User: The surface for the binder to cover is a largely hydrophobic stretch of helices, strands and loops on a Bacteroidota protein of the polyketide cyclase/dehydrase and lipid transport family.

The target: MAERSKCLAGIKMTTYESQIKSINASAEAIFNNLSDLEKLRPVVEQVHDDRIKDINITSDSIYCTIDPIGEIGVKMIETEAFKTIKFASEKSPIEFNMWIQLVEKSENDTRMKLTIKADVPLMFKMMLSEPLSKGIDILAENLSKLPY

The starting minibinder, 84 residues long: SSASEEMEALQARFKAALVAAGYPSNMFDELEKMEEKEALAKIKEMLKTPEIREVYFEMLKHYVRHHFGGLFGYHFVFGDALAQ

Folding the sequences together gives this model.
Amino acid sequence: MAERSKCLAGIKMTTYESQIKSINASAEAIFNNLSDLEKLRPVVEQVHDDRIKDINITSDSIYCTIDPIGEIGVKMIETEAFKTIKFASEKSPIEFNMWIQLVEKSENDTRMKLTIKADVPLMFKMMLSEPLSKGIDILAENLSKLPY
Amino acid sequence: SSASEEMEALQARFKAALVAAGYPSNMFDELEKMEEKEALAKIKEMLKTPEIREVYFEMLKHYVRHHFGGLFGYHFVFGDALAQ
């Protein structure tokens, strides 16, 4: 991250937001499930790819090794009970922060939005922004379908 | 180091393609000074030249491979572009 070539334009922090998802659960139920990453183990284990190995999940982190990149991880760095869960990249070739925002409308109706801020080289932003936006939408959709 | 050397070579080829097309040798410094909208428009203009575009996509493929996990990142980013 720190080093860039003169041939690549500078890296800019770019913000990507998911579509807002409606979840038939309280913000407390969602928060309790998403703020303990061990509870996401079934979802993580459904991702089956020969190049993903050494998956290590704790209550506040997920690490793995992906050929040929090496280690990639995220760690929970901040929470606001029933409202926000923030993650930061660790050992990732791309620096990013991601957070989950929850707004409870009623006991069984909560809105969820994911936001990611990531370093994206300006030279490649035009080609990478749509895939990154789609990726965060897919993650939000998958999280919205979990049993809370 | 081998991946770093490959990107360095690609960057040199890209710079050469830019200069051959009439862009300044310090084009990247100029892009860094521009507002994002202006810089992206300039990059789009540069990519209209086939020789520049070819090296650009090689650089992008290399970048994606080393930052997004090869096969996953490659298909996620390049799926539609490769179908063209």
């Amino acid at each position: 991250m720190a080093e860039r070539s003169k041939c690549l334009a500078g890296i800019k922090m770019t913000t990507y937001e998911s579509q807002i998802k409606s979840i038939n659960a309280s913000a407390e139920a969602i928060f309790n499930n998403l703020s303990d990453l061990e509870k996401l183990r079934p979802v993580v284990e459904q991702v089956h790819d020969d190049r993903i190995k050494d998956i290590n999940i704790t209550s506040d982190s997920i690490y793995c090794t992906i050929d040929p990149i090496g280690e990639i991880g995220v760690k929970m760095i901040e929470t606001e009970a029933f409202k926000t869960i923030k993650f930061a990249s660790e050992k990732s070739p791309i620096e990013f922060n991601m957070w989950i925002q929850l707004v409870e409308k009623s006991e069984n109706d909560t809105r969820m939005k994911l936001t990611i801020k990531a370093d994206v080289p300006l030279m490649f932003k035009m080609m990478l922004s749509e895939p990154l936006s789609k990726g965060i939408d897919i993650l939000a959709e998958n999280l919205s379908k979990l049993p809370y | 180091s081998s991946a770093s050397e490959e990107m360095e070579a690609l960057q040199a080829r890209f710079k050469a393609a830019l200069v051959a097309a009439g862009y300044p040798s310090n084009m990247f410094d100029e892009l860094e000074k521009m507002e994002e909208k202006e810089a992206l428009a300039k990059i789009k203009e540069m990519l209209k030249t086939p020789e520049i575009r070819e090296v650009y996509f090689e650089m992008l493929k290399h970048y994606v491979r080393h930052h997004f996990g090869g096969l996953f990142g490659y298909h996620f980013v390049f799926g539609d572009a490769l179908a063209q």

Reply: Every structure and binding effect here is computed, not measured in a laboratory. Each trial makes swaps in the incumbent, the best binder so far, and is compared with it.

User: The start has no reliable pose, so its contacts are unknown. Does F68M+Y74L, in helix 4, make the association less stable?

Reply: No, it is predicted to become more stable, and both swaps stay. Met68 nestles against target Ile94, Leu128 and Leu132, while Leu74 finds no lasting partner. Flexible methionine may suit that greasy patch, though neither swap is tested alone.

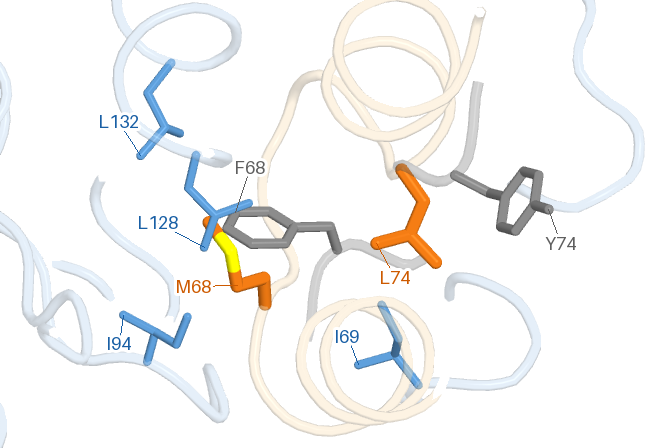
F68M+Y74L near target Ile94, Leu128 and Leu132, with old side chains gray, new ones orange and target residues blue. Here and below, any dashes link polar atoms that lie close in one sampled model; only those that persist from model to model count as bonds in the text.

User: In helix 4, Tyr56 lies against target Met123, Phe124 and Met127 and hydrogen-bonds to the Met123 backbone. His67 contacts target Ile94, including a backbone hydrogen bond. Which way does Y56I+H67W push binding?

Reply: Sharply downward in the prediction, leaving no dependable pose. Isoleucine lacks tyrosine's reach and hydroxyl, and tryptophan may be too bulky.

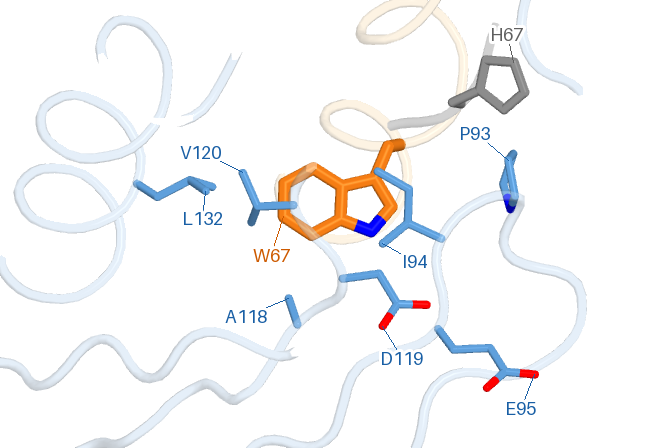
H67W, overlaid on the earlier pose, beside target Pro93 and Ile94.

User: Nearby, Phe57 rests on target Met127, and Met59 on target Phe124. Is the target bound less tightly after F57Y+M59I?

Reply: Yes, less tightly, as modelled, and the pose becomes uncertain. An added hydroxyl or a stiffer, branched side chain could disturb this nonpolar packing.

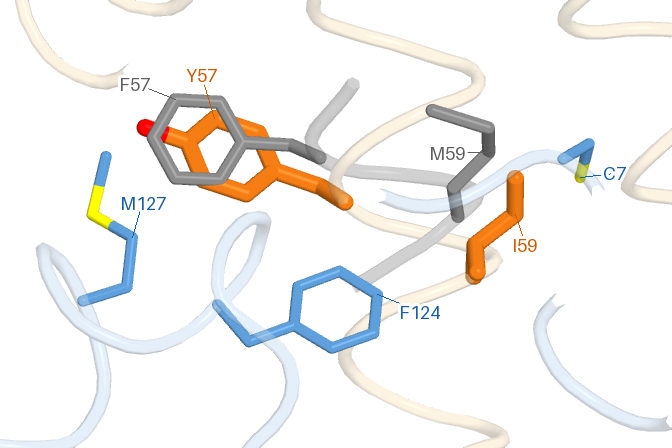
F57Y+M59I near target Phe124 and Met127.

User: In helix 2, Phe28 touches target Lys6, Cys7 and Met123, and Glu32 touches target Ala9. Is F28A+E32D a gain or a loss?

Reply: Seemingly a wash in predicted binding, so the incumbent stays. Ala28 loses those contacts, while Asp32 hydrogen-bonds to the backbone of target Gly10. The effects may cancel, or both may be small.

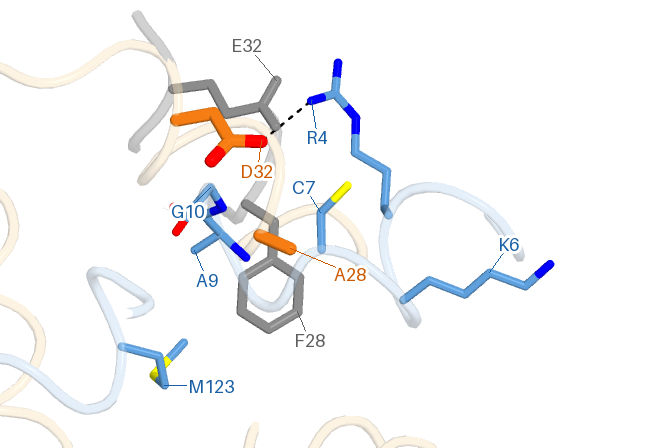
F28A+E32D near target Cys7, Ala9, Gly10 and Met123.

User: Neither Asp29 in helix 2 nor Phe72 in helix 4 has a steady partner. Does D29G+F72M destabilize the association?

Reply: No, computed stability is about the same, and neither swap is kept. Gly29 makes no stable contact and Met72 only grazes target Ile69, so little seems to be traded.

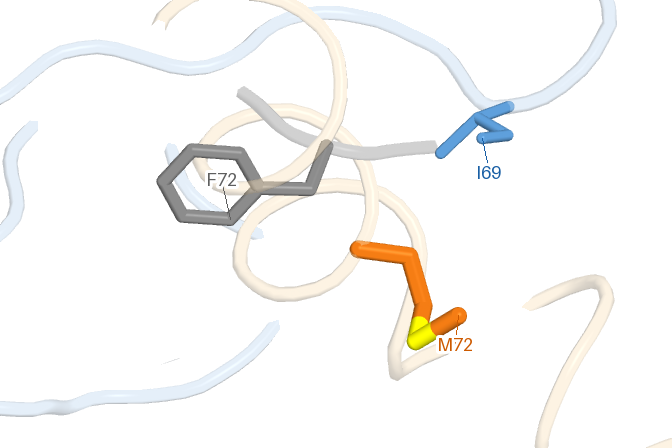
F72M near target Ile69, with the old binder overlaid on the new pose.

User: His67 still meets target Ile94, while Phe78, later in helix 4, has no consistent contact. Where does H67Q+F78M send binding?

Reply: Upward, by prediction, making a new incumbent. Gln67 leans on Ile94 without the backbone hydrogen bond, Met78 brushes target Val43 and Val44, and binder His66 now meets target Pro68. The helix may settle differently, but these modest contacts don't clearly explain the gain.

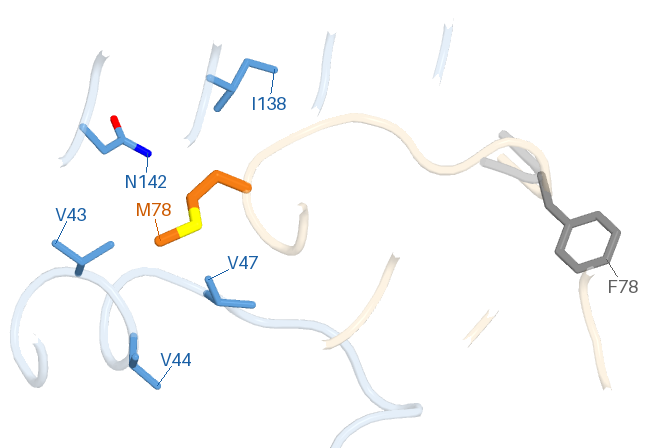
F78M near target Val43 and Val44, with the old binder overlaid on the new pose.

User: Along helix 4, Arg65 contacts target Pro68, Gly70 skims target Ile66, Ile69 and Ile72, and Leu82 has no regular partner. Does R65F+G70M+L82I loosen the hold?

Reply: Yes, the predicted hold is far looser, with no convincing pose. Methionine may not fit where glycine lies so near the target, though the other swaps could contribute.

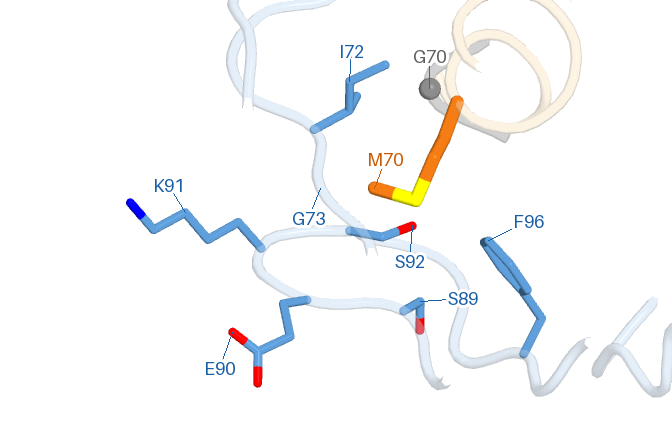
G70M near target Ile72 and Phe96.

User: Glu36, in helix 3, forms salt bridges with target Lys12 and Lys125 and touches Leu122. Arg65 still meets target Pro68. Is E36W+R65E a gain or a loss?

Reply: A large predicted loss. Trp36 lies against target Leu122, Lys125 and Met126 but cannot form salt bridges, and Glu65 only skirts target Pro68 and Ile69. Extra packing probably fails to replace the charge pairing, although position 65 may matter too.

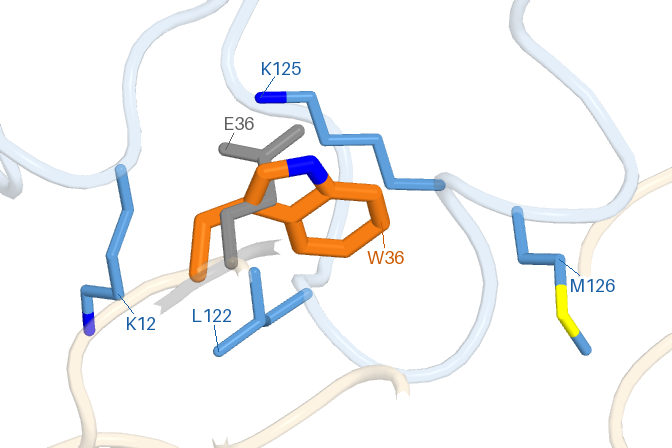
E36W among target Lys12, Leu122, Lys125 and Met126.

User: In helix 1, Gln11 touches target Ser5 and Leu8, and Phe14 sits on target Met123. Does Q11G+F14E make the complex less stable?

Reply: Yes, much less in the model, which finds no reliable pose. Glutamate would put a charge against greasy Met123, and glycine can weaken a helix.

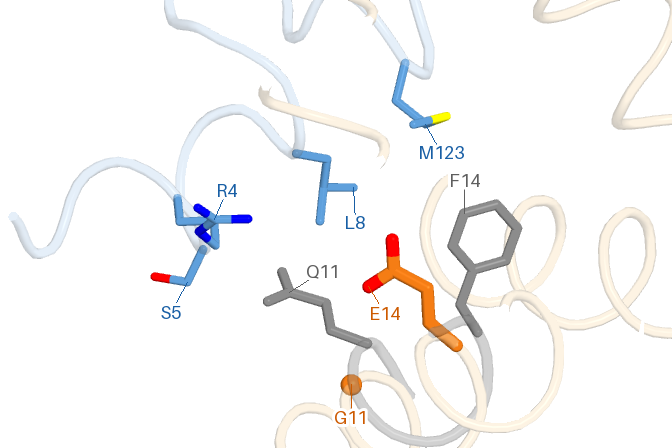
Q11G+F14E, overlaid on the earlier pose, near target Ser5, Leu8 and Met123.

User: Tyr56 retains its packing on target Met123, Phe124 and Met127 and its hydrogen bond. In which direction does Y56R push binding?

Reply: Steeply downward, as computed, with no trustworthy pose. This lone swap shows the position matters. Arginine can donate hydrogen bonds, but a charged chain is probably a poor substitute for a ring on this hydrophobic patch.

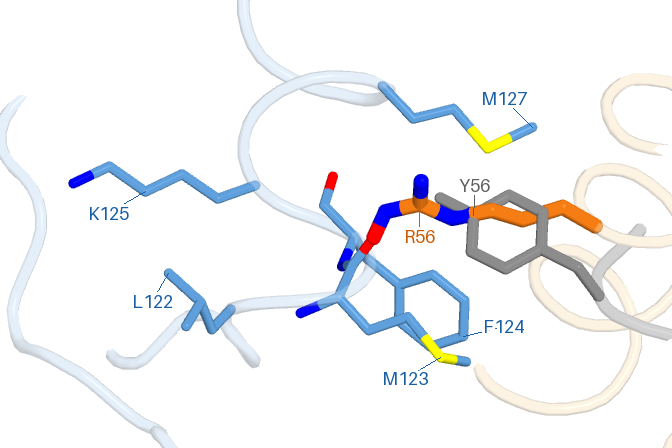
Y56R near target Met123, Phe124 and Met127.

User: Phe14 covers target Met123, and Glu36 pairs with target Lys12 and Lys125. Is the target bound less tightly after F14E+E36K?

Reply: Yes, far less tightly in the prediction, and the pose is unresolved. Lys36 would face two like charges, but F14E also features in an earlier large loss, so repulsion may not be the whole cause.

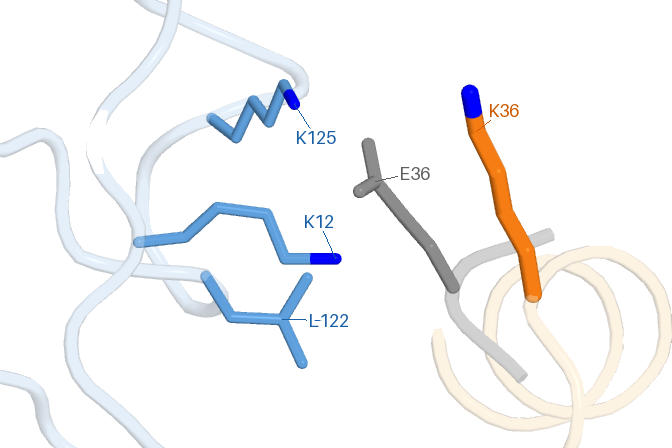
E36K, overlaid on the earlier pose, near target Lys12, Leu122 and Lys125.

User: His75, in helix 4, only brushes target Met98, Ile116, Gly135 and Leu139. Is H75L a gain or a loss?

Reply: A predicted gain, and it joins the incumbent. Leu75 fits against target Ile116, Gly135 and Ile136, suggesting this nonpolar hollow prefers leucine to polar histidine. Binder Leu71, Phe76 and Ala81 pick up target Ile94, Lys134 and Val47 respectively, while binder positions 63, 66 and 67 shed contacts.

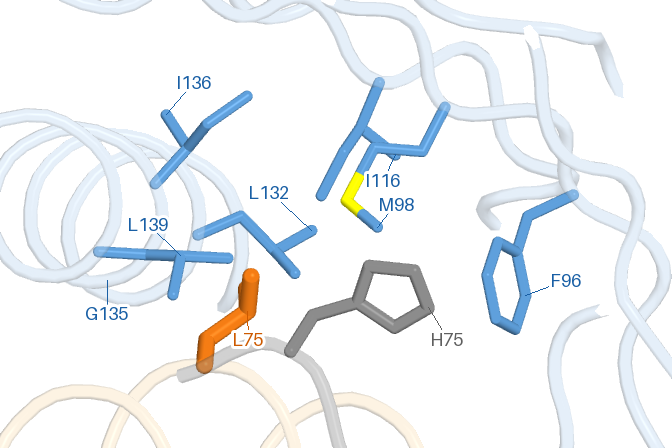
H75L among target Ile116, Gly135, Ile136 and Leu139.

User: Gln84, at the binder's tail, has no steady contact. Does Q84N make the association less stable?

Reply: No, modelled stability holds about level, and the swap is dropped. Asn84 is equally unengaged, which likely explains it, though binder Met78 adds a contact with target Ile52.

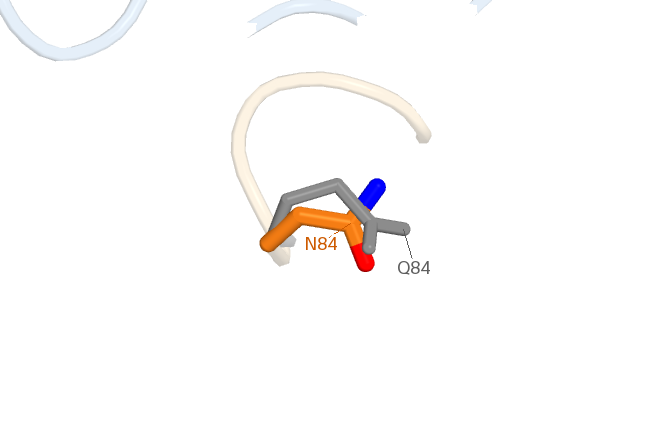
Q84N, with no target residue close enough to draw.

User: Glu32 touches target Ala9, Leu75 fills its hollow, and neighboring Phe76 spans target Pro131, Lys134, Gly135 and Ile138. Which way does E32Q+L75I+F76I move binding?

Reply: Far downward, by prediction. Gln32 grazes target Leu8 and Ala9, Ile75 loses target Ile136, and Ile76 merely brushes target Arg51. Binder Asp80 also nears the like-charged target Asp49. Losing the ring's broad coverage is a plausible main cause.

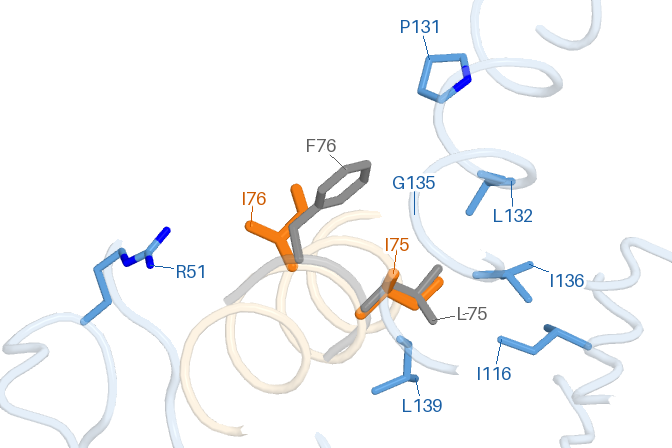
L75I+F76I near target Arg51, Ile116, Pro131 and Gly135.

User: Phe28 now contacts target Cys7 and Met123. Is the target held less tightly after F28M?

Reply: No, about equally in the model, so the incumbent stands. Met28 keeps only Met123, suggesting the ring is dispensable here.

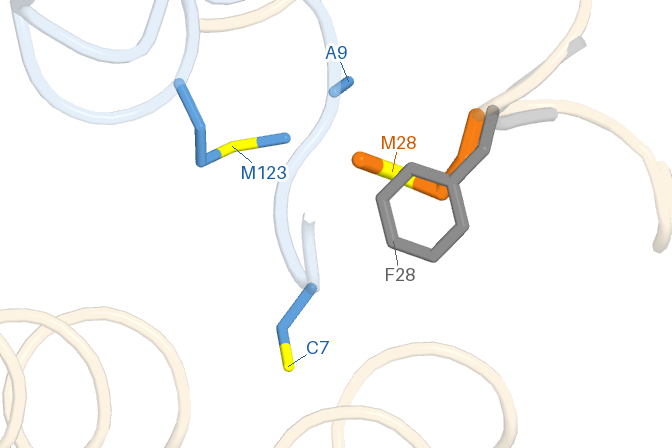
F28M near target Cys7 and Met123.

User: With Phe28 still in place, Met78 rests on target Val44 and Asp80, late in helix 4, grazes target Asn142. Is F28M+M78F+D80N a gain or a loss?

Reply: A computed gain, and all three carry forward. Met28 touches target Met123, the restored Phe78 keeps Val44, and Asn80 skims target Ile138 and Asn142. Binder Leu75 trades target Ile136 for Leu139. Since F28M alone is neutral, the larger ring or the removed charge may help, but the contacts don't say which.

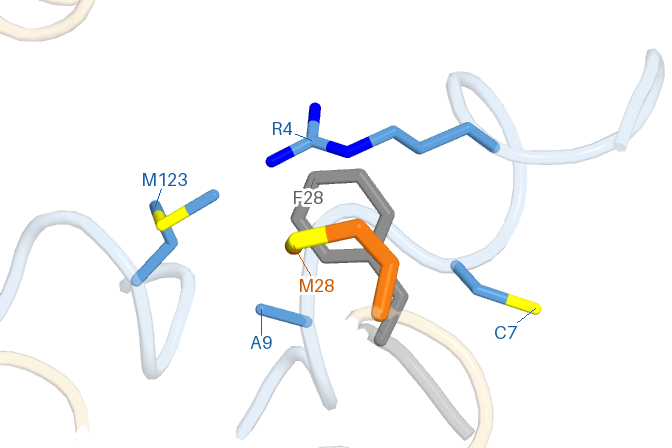
F28M near target Arg4, Cys7, Ala9 and Met123.

User: Glu32 still touches target Ala9. Does E32Q alone destabilize the association?

Reply: No, predicted stability is about unchanged, and it isn't kept. Gln32 lightly touches target Cys7 and Ala9, and some helix 4 contacts shuffle. The charge seems unimportant, which points to positions 75 and 76 in the earlier triple swap.

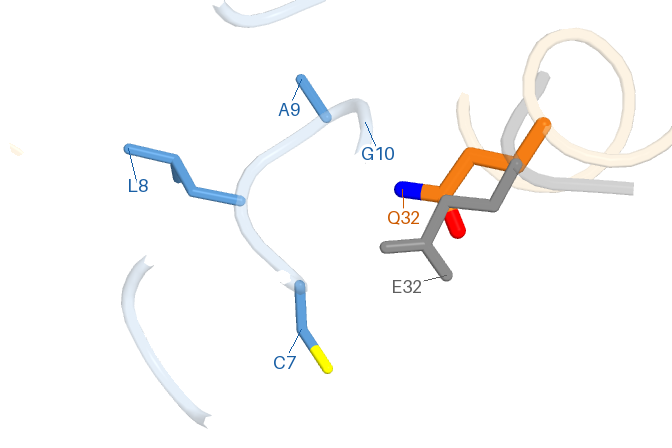
E32Q near target Cys7 and Ala9.

User: Glu36 bridges target Lys12 and Lys125, and Gly69 in helix 4 just reaches target Ile69. Where does E36D+G69Y push binding?

Reply: Downward, as modelled. Asp36 keeps both salt bridges but packs against target Leu122 instead of Lys125. Tyr69 contacts target Ile66 and Ile69, while binder Leu75 loses target Leu139. The ring may nudge the helix out of place, or the shorter acid may fit less well.

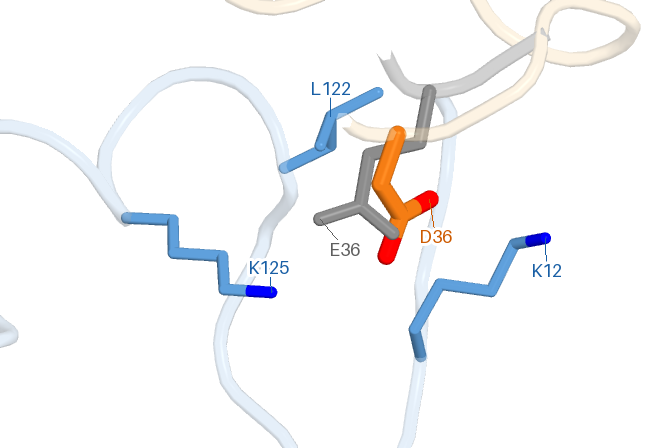
E36D near target Lys12, Leu122 and Lys125.

User: Leu74 now lies on target Phe96, and Leu75 on target Ile116, Gly135 and Leu139. Is the target bound less tightly after L74V+L75Y?

Reply: Yes, far less tightly by prediction. Val74 only grazes target Ile72, Val74 and Phe96. Tyr75 contacts target Ile116, Leu132, Gly135 and Ile136 and hydrogen-bonds to the Leu132 backbone, but binder Phe76 loses target Pro131, Lys134 and Gly135. Tyrosine's bulk may displace its neighbor, while valine may be too short.

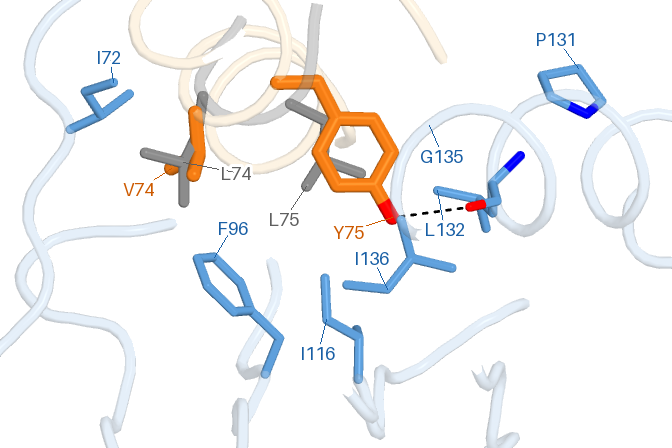
L74V+L75Y near target Phe96, Ile116, Leu132 and Gly135.

User: Which design is best overall, and what does this target want?

Reply: The incumbent from the F28M+M78F+D80N trial, which differs from the start by F28M+H67Q+F68M+Y74L+H75L+D80N. It is predicted to bind far better, with a confident interface.

Its sequence: SSASEEMEALQARFKAALVAAGYPSNMMDELEKMEEKEALAKIKEMLKTPEIREVYFEMLKHYVRHQMGGLFGLLFVFGNALAQ

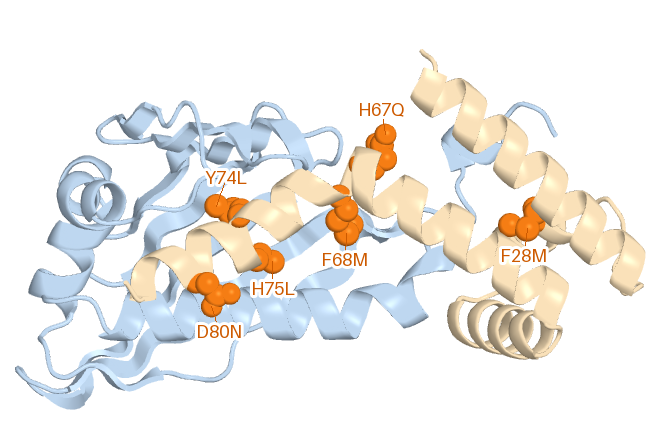
The final complex, with the target pale blue, the binder pale orange and side chains differing from the start as orange spheres.

The predictions favor a largely nonpolar face on helix 4. Binder Tyr56 supplies a ring and a hydrogen bond at the target's Met123, Phe124 and Met127 patch, supported by Phe57, Met59, Leu60 and Tyr63, and by Phe14 from helix 1. Farther along, binder Met68, Leu71, Phe72 and Leu74 cover target Ile94, Phe96, Leu128 and Leu132. Position 75 favors leucine against target Ile116, Gly135 and Leu139, and position 76 appears to want a broad ring. An acid at 36 suits target Lys12 and Lys125, while binder positions 28, 32 and 84 seem tolerant.

The predictions disfavor arginine at 56 and histidine at 75. Less certainly, because those swaps come in groups, they argue against charge at 14, losing the acid at 36, bulk at 69, 70 or 75, and smaller side chains at 74 or 76.